# A nanobody against an archaeal Roadblock/LAMTOR2 protein

The target is a Roadblock/LAMTOR2 domain-containing protein from Archaea. All structures and binding outcomes described here are computed predictions, not experimental measurements.

Target sequence: MRTNQGKLVVNVAEKDILLKRFVGDFRKISGVEGCVITSSDGAILASDVSGNVNEEELGAITVFSAGIGSQLDSELKLGKLEKIVVEGPDYKIISIQSGPVFVGLSTAANVSVDMISSEVQDIASKLKEVV

The site combines a largely hydrophobic helix face (I61, F64, I68, L72), a loop around L81, and a strand running from K83 to E87.

Starting nanobody: QVQLVESGGGLVQPGGSLRLSCAASGFTFSDAIMSWVRQAPGEGFEWVSSITQSGTIFDGDSAKGRFTTSRDDAKNTLYLQMSNLQPEDTGVYYCATFRFLPPGTYRISWGQGTQVTVSS

Predicted structure:
């Protein structure tokens, strides 16, 4: 689909291919064991997970944490929300909004989010430009 | 290590009441925003309520008028008093901590949950 406003338009099939590339790029980050990209209502648009990562569970936690973060930021004015880190005993999940979509990344518990944050943000910024 | 242990769930009839508790350890409880979250069978997660360090409460739509969130910082315990329970309130209820780490990072830890079942 093209727009009359001169913006880059990506049809549905091309968007699917781009999203698959982006989950692959996130998955290449050292320590990332799974990646999903979801719509705001929780539909998984693309995924790339290792065999021990359940993509439906990752997607659900991604959308849930983004929803809570948005609600708390709106009501409490906590500052500009950029990412959410869910910390479990055996894992971490990083949830990031990129325009209309949400990115969920799964890592092992011992992975430093700060150490990969720059790489994660770089890819998320590029994703935001095409969605 | 952050530990959050929920208790107080069970089977109740429609219109009934339950009080949930969450025992917390491994962090400075008085510095955390505490929240209740639930998940109905086969559904996604739903925010129920949050309570700030100063005791300010923010309720989700499903909780307004029926549920009361409180905290006891001396006991490191979060509470949810639920009243007028209906079948759609059935689910697993989780306690969560929320810590905002500027710039722009939110850290969440959560427990294993307690089951609430509302049925006749």
């Amino acid at each position: 689909m093209r727009t009359n406003q001169g913006k880059l338009v990506v049809n549905v099939a091309e968007k699917d291919i781009l999203l698959k590339r982006f989950v692959g790029d996130f998955r290449k980050i050292s320590g990332v064991e799974g990646c999903v990209i979801t719509s705001s209502d929780g539909a998984i648009l693309a995924s790339d997970v290792s065999g021990n990562v359940n993509e439906e569970e990752l997607g659900a936690i991604t959308v849930f944490s983004a929803g809570i973060g948005s609600q708390l930021d709106s009501e409490l004015k906590l500052g500009k929300l950029e990412k959410i880190v869910v910390e479990g005993p055996d894992y971490k999940i990083i949830s990031i909004q990129s325009g209309p979509v949400f990115v969920g990344l799964s890592t092992a518990a011992n992975v430093s989010v700060d150490m990969i944050s720059s790489e994660v943000q770089d890819i998320a910024s590029k994703l935001k430009e095409v969605v | 290590q952050v530990q959050l242990v929920e208790s107080g769930g069970g089977l109740v009839q429609p219109g009934g009441s339950l009080r949930l508790s969450c025992a917390a350890s491994g962090f400075t409880f008085s510095d955390a925003i505490m929240s209740w979250v639930r998940q109905a069978p086969g559904e996604g997660f739903e925010w129920v309520s949050s309570i700030t360090q100063s005791g300010t409460i923010f309720d989700g739509d499903s909780a307004k008028g029926r549920f009361t969130t409180s905290r006891d910082d001396a006991k490191n315990t979060l509470y949810l008093q639920m009243s007028n329970l209906q079948p759609e309130d059935t689910g697993v209820y989780y306690c969560a901590t929320f810590r905002f780490l500027p710039p722009g990072t939110y850290r969440i830890s959560w427990g294993q949950g307690t089951q609430v079942t509302v049925s006749s």

Both chains are numbered sequentially, with no antibody numbering scheme. The nanobody's CDR3 pairs with the target strand through backbone hydrogen bonds, while its framework residues V37, F45, W47 and W110 cover the helix. Each candidate carries one replacement in the nanobody and is compared with the reference, the best design so far.

## CDR3 at the target's helix and loop

The first candidate is F98M, at a CDR3 phenylalanine that rests against target I68 and L72. The predicted effect is negative, and F98 stays. The calculation cannot place this candidate on the target with confidence, so its contacts are uncertain. A flexible methionine may support this part of the interface less well than a rigid ring.

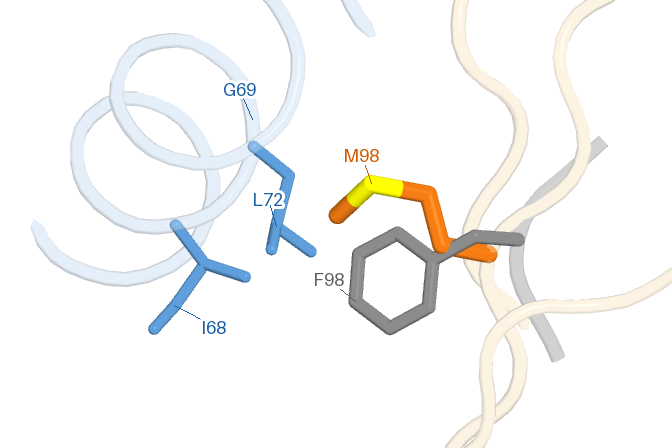
F98M near target I68, G69 and L72, with the old side chain in gray, the new one in orange and target residues in blue. Only one of the repeated predictions is pictured each time, with dashes for its possible hydrogen bonds; the text follows the consensus of the predictions, so the two can differ.

Y106R replaces a tyrosine that lies against target G69, L78, L81 and I84, and whose backbone pairs with target K83 and V85. Predicted affinity is about unchanged, so the reference stands. Arginine keeps the pairing and the contacts with L81 and I84, and trades those with G69 and L78 for a salt bridge to target D73. The charge pair may just offset the lost packing.

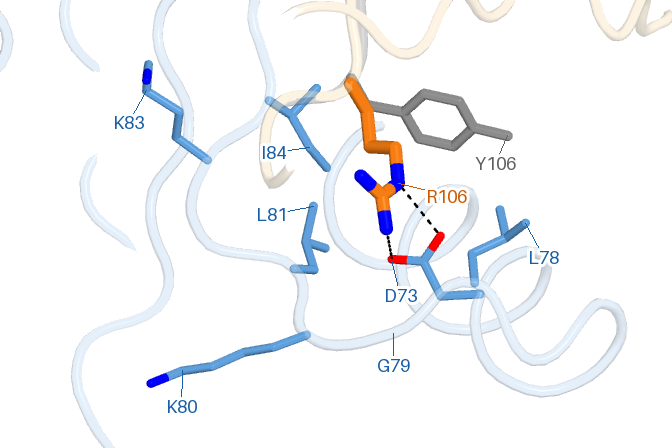
Y106R with target D73, L78, L81 and I84.

Y106L puts leucine in place of the same tyrosine, among target G69, L78, L81 and I84. This candidate is expected to be a stronger binder and becomes the reference. Leucine retains the backbone pairing and touches L81 and I84, but not G69 or L78. A compact nonpolar side chain probably fits between helix and strand more easily than tyrosine or arginine.

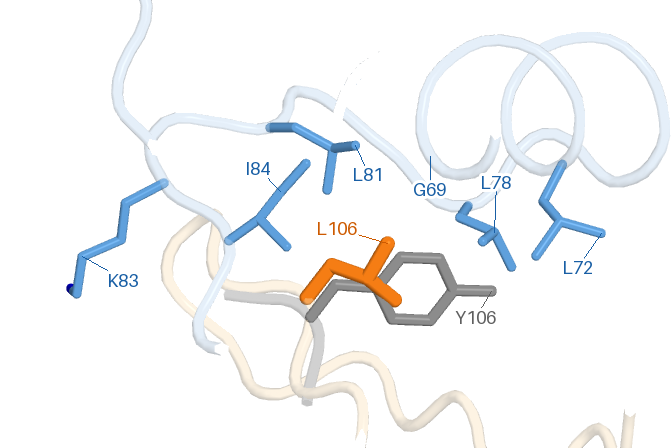
Y106L with target G69, L72, L78, L81 and I84.

F100K changes a CDR3 ring that now leans on target L78 and L81. The calculation shows no real preference, and F100 is retained. Lysine still lies along L78 and adds a hydrogen bond to its backbone, while losing L81. That polar contact may compensate for the missing ring.

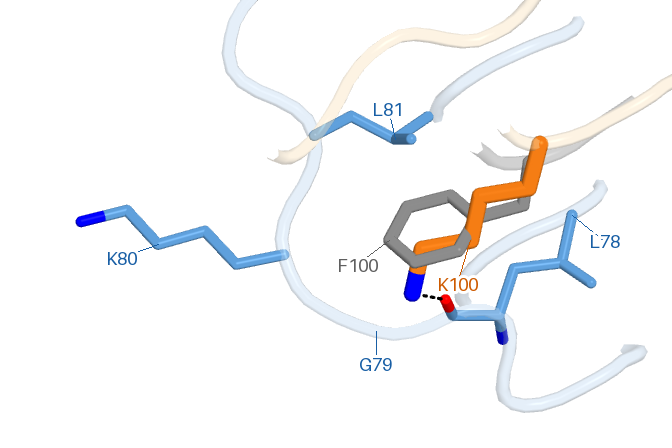
F100K beside the target segment from L78 to L81.

## The paired strands

In R107Y, the outgoing arginine lies against target E87 and forms a salt bridge with it. Predicted affinity rises, and Y107 is carried forward. The tyrosine covers target V85 as well as E87, although binder L106 loses touch with target L81. A flat ring across the strand is plausibly worth more than an exposed charge pair, especially as binder R99 also pairs with E87.

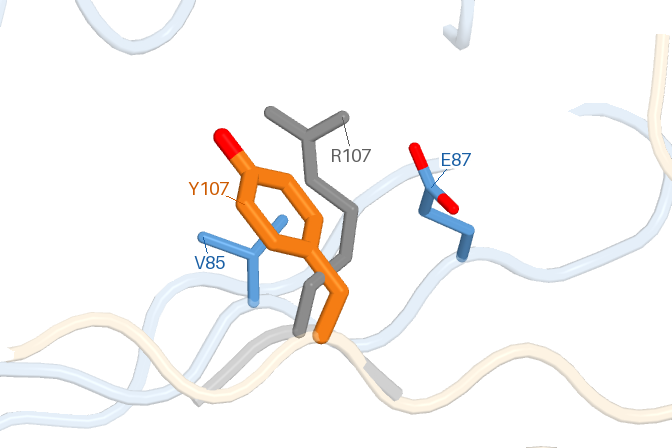
R107Y over target V85 and E87.

L106Y restores the original tyrosine in this new setting, where the leucine contacts target L72 and I84. It is disfavored by the calculation, and leucine remains. Tyrosine keeps the pairing with target K83 and V85, hydrogen-bonds to D73 and reaches L78 and L81, but leaves L72 and I84. Binder I33 gains contact with target L76, while binder F45 loses target A60, binder F100 loses target L81, and binder W110 loses its backbone hydrogen bond to target E87. The larger ring seems to shift the whole interface, at a cost its new contacts do not repay.

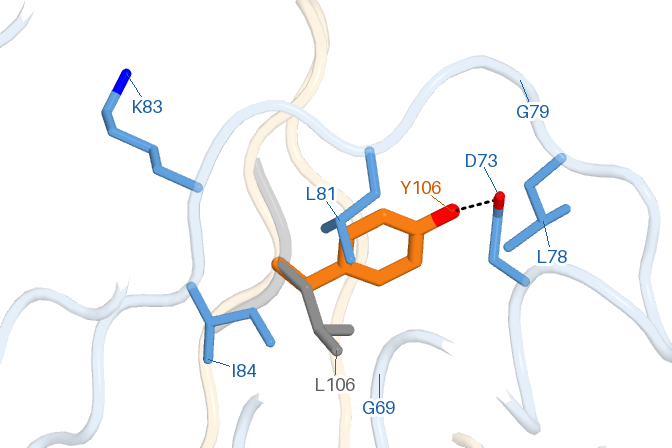
L106Y with target D73, L78, L81 and I84.

## CDR1 at the rim

I33L alters a CDR1 isoleucine that only grazes target L76. The predicted effect is positive, making this candidate the reference. The leucine itself has no persistent contact with the target, but a hydrogen bond appears between framework Q39 and target E57. The benefit may come indirectly, from how the nanobody sits; the local contacts do not explain it.

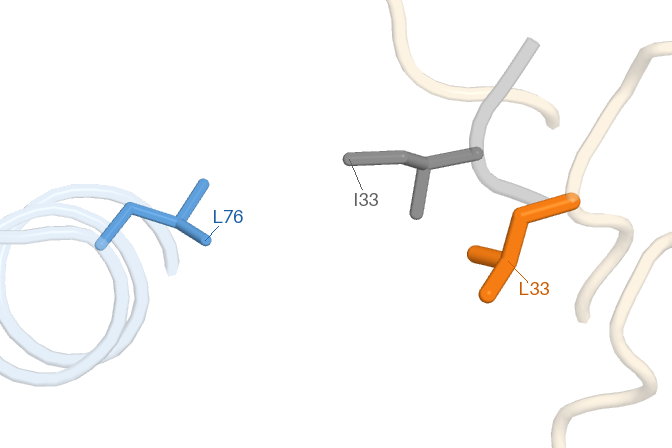
I33L near target L76.

## Around target E87 and I68

Y107W enlarges the ring that covers target V85 and E87. Predicted affinity holds about level, so tyrosine is kept. Tryptophan touches the same residues, suggesting that either aromatic ring covers the useful surface.

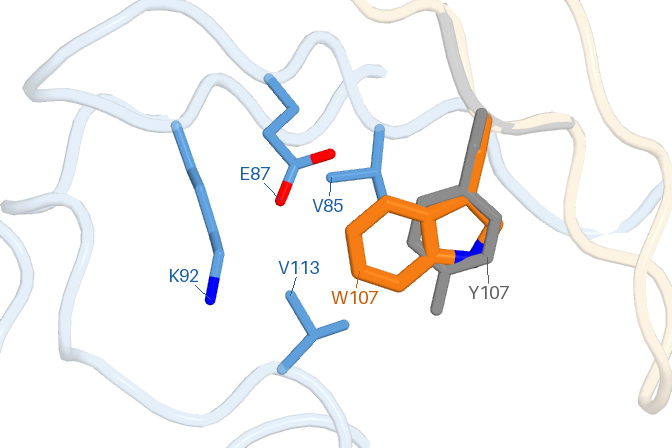
Y107W with target V85, E87, K92 and V113.

R99T replaces the CDR3 arginine that forms a salt bridge with target E87. This candidate is expected to be a weaker binder and is set aside. Threonine, short and uncharged, makes no lasting contact with the target. With tyrosine at binder position 107, the change probably leaves E87 without a positive partner.

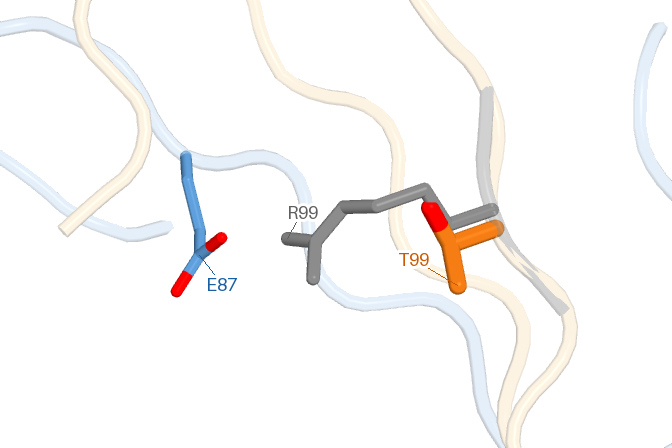
R99T near target E87.

F98Y adds a hydroxyl to the ring that now contacts target I68. The calculation favors it, and Y98 joins the reference. Tyrosine rests on I68 just as phenylalanine does, with no new hydrogen bond to the target, so the contacts leave the gain unexplained. Together with the methionine result, it suggests that an aromatic ring suits this position.

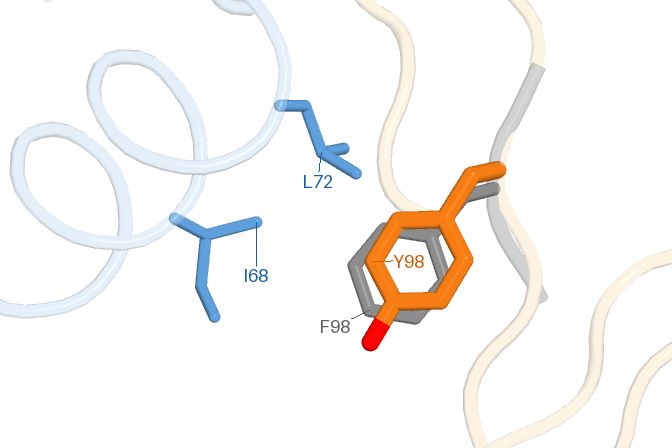
F98Y beside target I68 and L72.

S109N changes a CDR3 serine that hydrogen-bonds to target E87. Predicted affinity falls, and serine stays. Asparagine also hydrogen-bonds to E87, but the salt bridge from binder R99 disappears. The larger side chain may disturb the arrangement that lets E87 meet both partners.

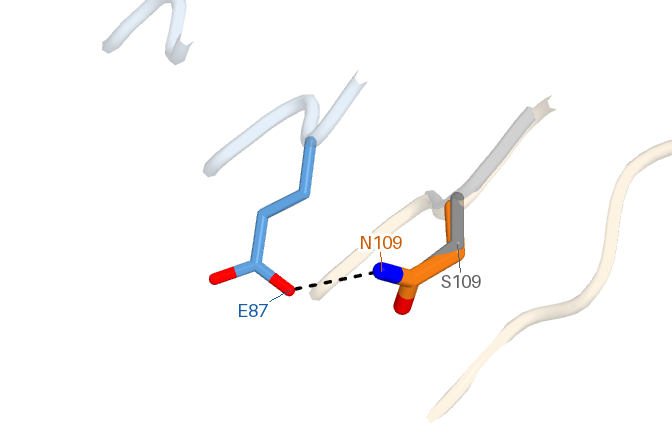
S109N beside target E87.

## Along the target's loop and strand

L106E introduces an acid where leucine sits against target L72 and I84. The predicted effect is strongly negative, and the reference is unchanged. Backbone pairing with target K83 and V85 survives, but the side-chain packing is gone. Binder I108 also loses target I68, while binder W47 picks up target F64. Burying a carboxylate among nonpolar residues is likely to be costly, and target D73, which offers arginine a partner, would repel glutamate.

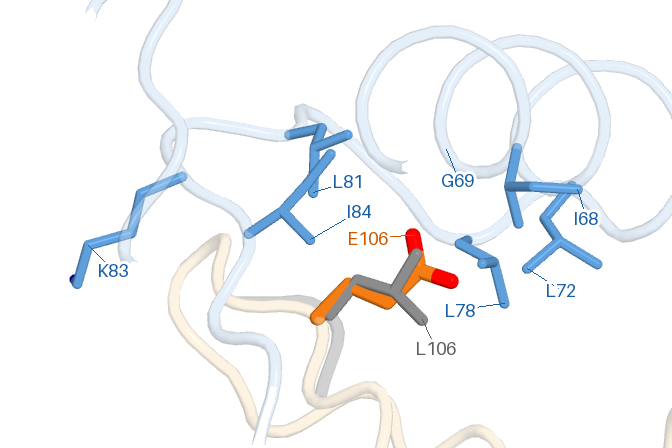
L106E among target I68, L72, L78, L81 and I84.

F100P replaces the phenylalanine resting on target L81. The calculation disfavors this candidate, so F100 remains. Proline touches target L76 and L78 instead; binder L33 gains target L72, and binder W47 gains target F64 and I68. However, binder L106 loses its hold on target L72 and I84. Since lysine is tolerated here, the likely trouble is proline's constrained backbone reshaping CDR3, more than the loss of the aromatic ring.

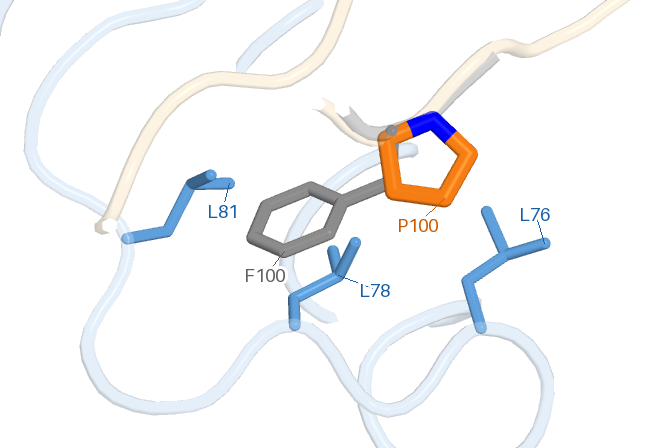
F100P with target L76, L78 and L81.

G104I adds a branched side chain to a CDR3 glycine whose backbone hydrogen-bonds to target E82 and K83. A weaker binder is expected, and glycine is kept. The bond to E82 persists but the one to K83 is lost, although binder L106 regains target L81. Glycine probably permits a backbone shape that starts the strand pairing and that isoleucine cannot easily adopt.

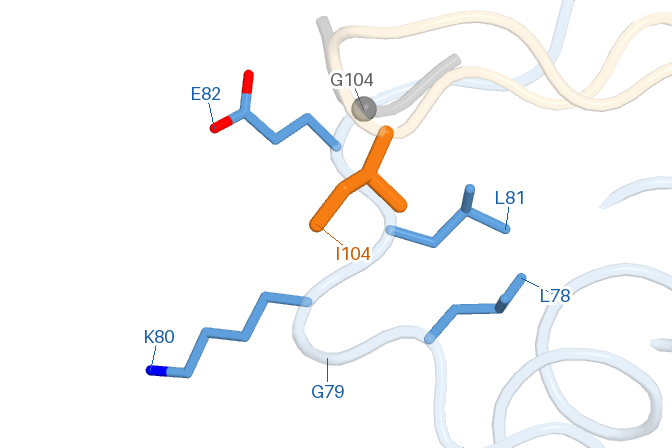
G104I beside the target segment from L78 to E82.

S109H places histidine at the serine that hydrogen-bonds to target E87. Predicted affinity drops, and the replacement is not adopted. Histidine both hydrogen-bonds to E87 and lies against it, yet the salt bridge from binder R99 is lost, as with asparagine. The shared pattern suggests that larger residues here displace a more valuable interaction.

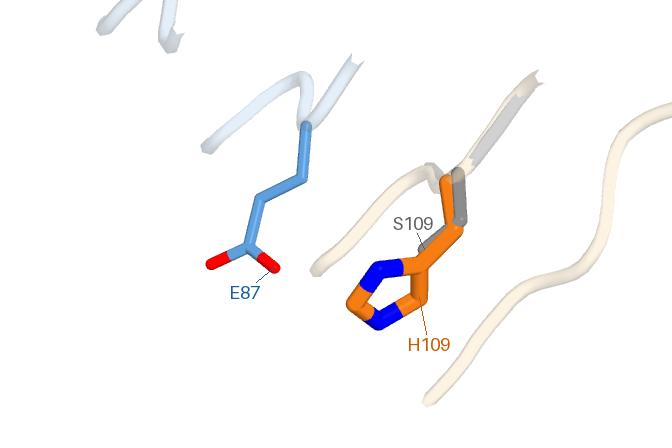
S109H beside target E87.

## The resulting complex

The best design carries I33L, F98Y, Y106L and R107Y. It is predicted to be a far stronger binder than the starting nanobody, and its interface is modelled with confidence.

Final sequence: QVQLVESGGGLVQPGGSLRLSCAASGFTFSDALMSWVRQAPGEGFEWVSSITQSGTIFDGDSAKGRFTTSRDDAKNTLYLQMSNLQPEDTGVYYCATYRFLPPGTLYISWGQGTQVTVSS

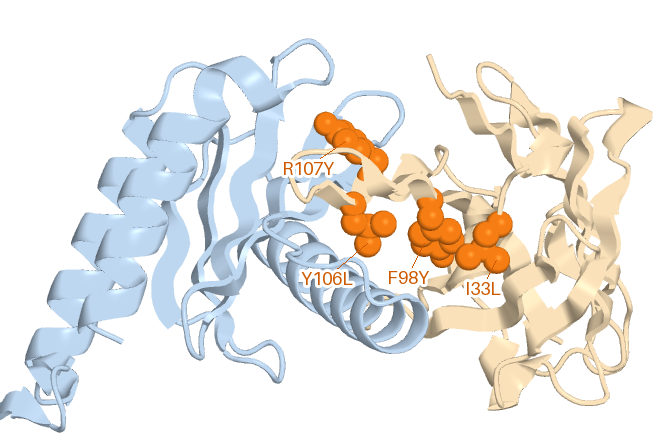
The whole final complex, with the target in pale blue, the nanobody in pale orange and side chains that differ from the start as orange spheres.

## What this target wants

The predictions favor a CDR3 that extends the target's sheet, with binder G104, L106, I108 and W110 making backbone hydrogen bonds along target E82 to E87. Nonpolar side chains cover the adjoining helix: binder V37, F45 and W110 around target F64, and I108 at target I68. Of these residues, only G104 and L106 are tested by replacement.

On the binder, the calculations prefer compact, hydrophobic leucine at 106, facing target L72 and I84, and an aromatic ring at 107, over target V85 and E87. Tyrosine is the favored residue at 98, against target I68, and leucine at 33, though neither gain has a clear contact behind it. Target E87 appears best served by arginine at binder 99 together with a small serine at 109. Binder position 100 accepts phenylalanine or lysine.

The predictions argue most strongly against an acid at binder position 106. They also disfavor tyrosine there, methionine at 98, threonine at 99, proline at 100, isoleucine at 104 and larger polar residues at 109. A new contact is best judged alongside what it costs the backbone pairing, the packing at 106 and the salt bridge from binder R99 to target E87.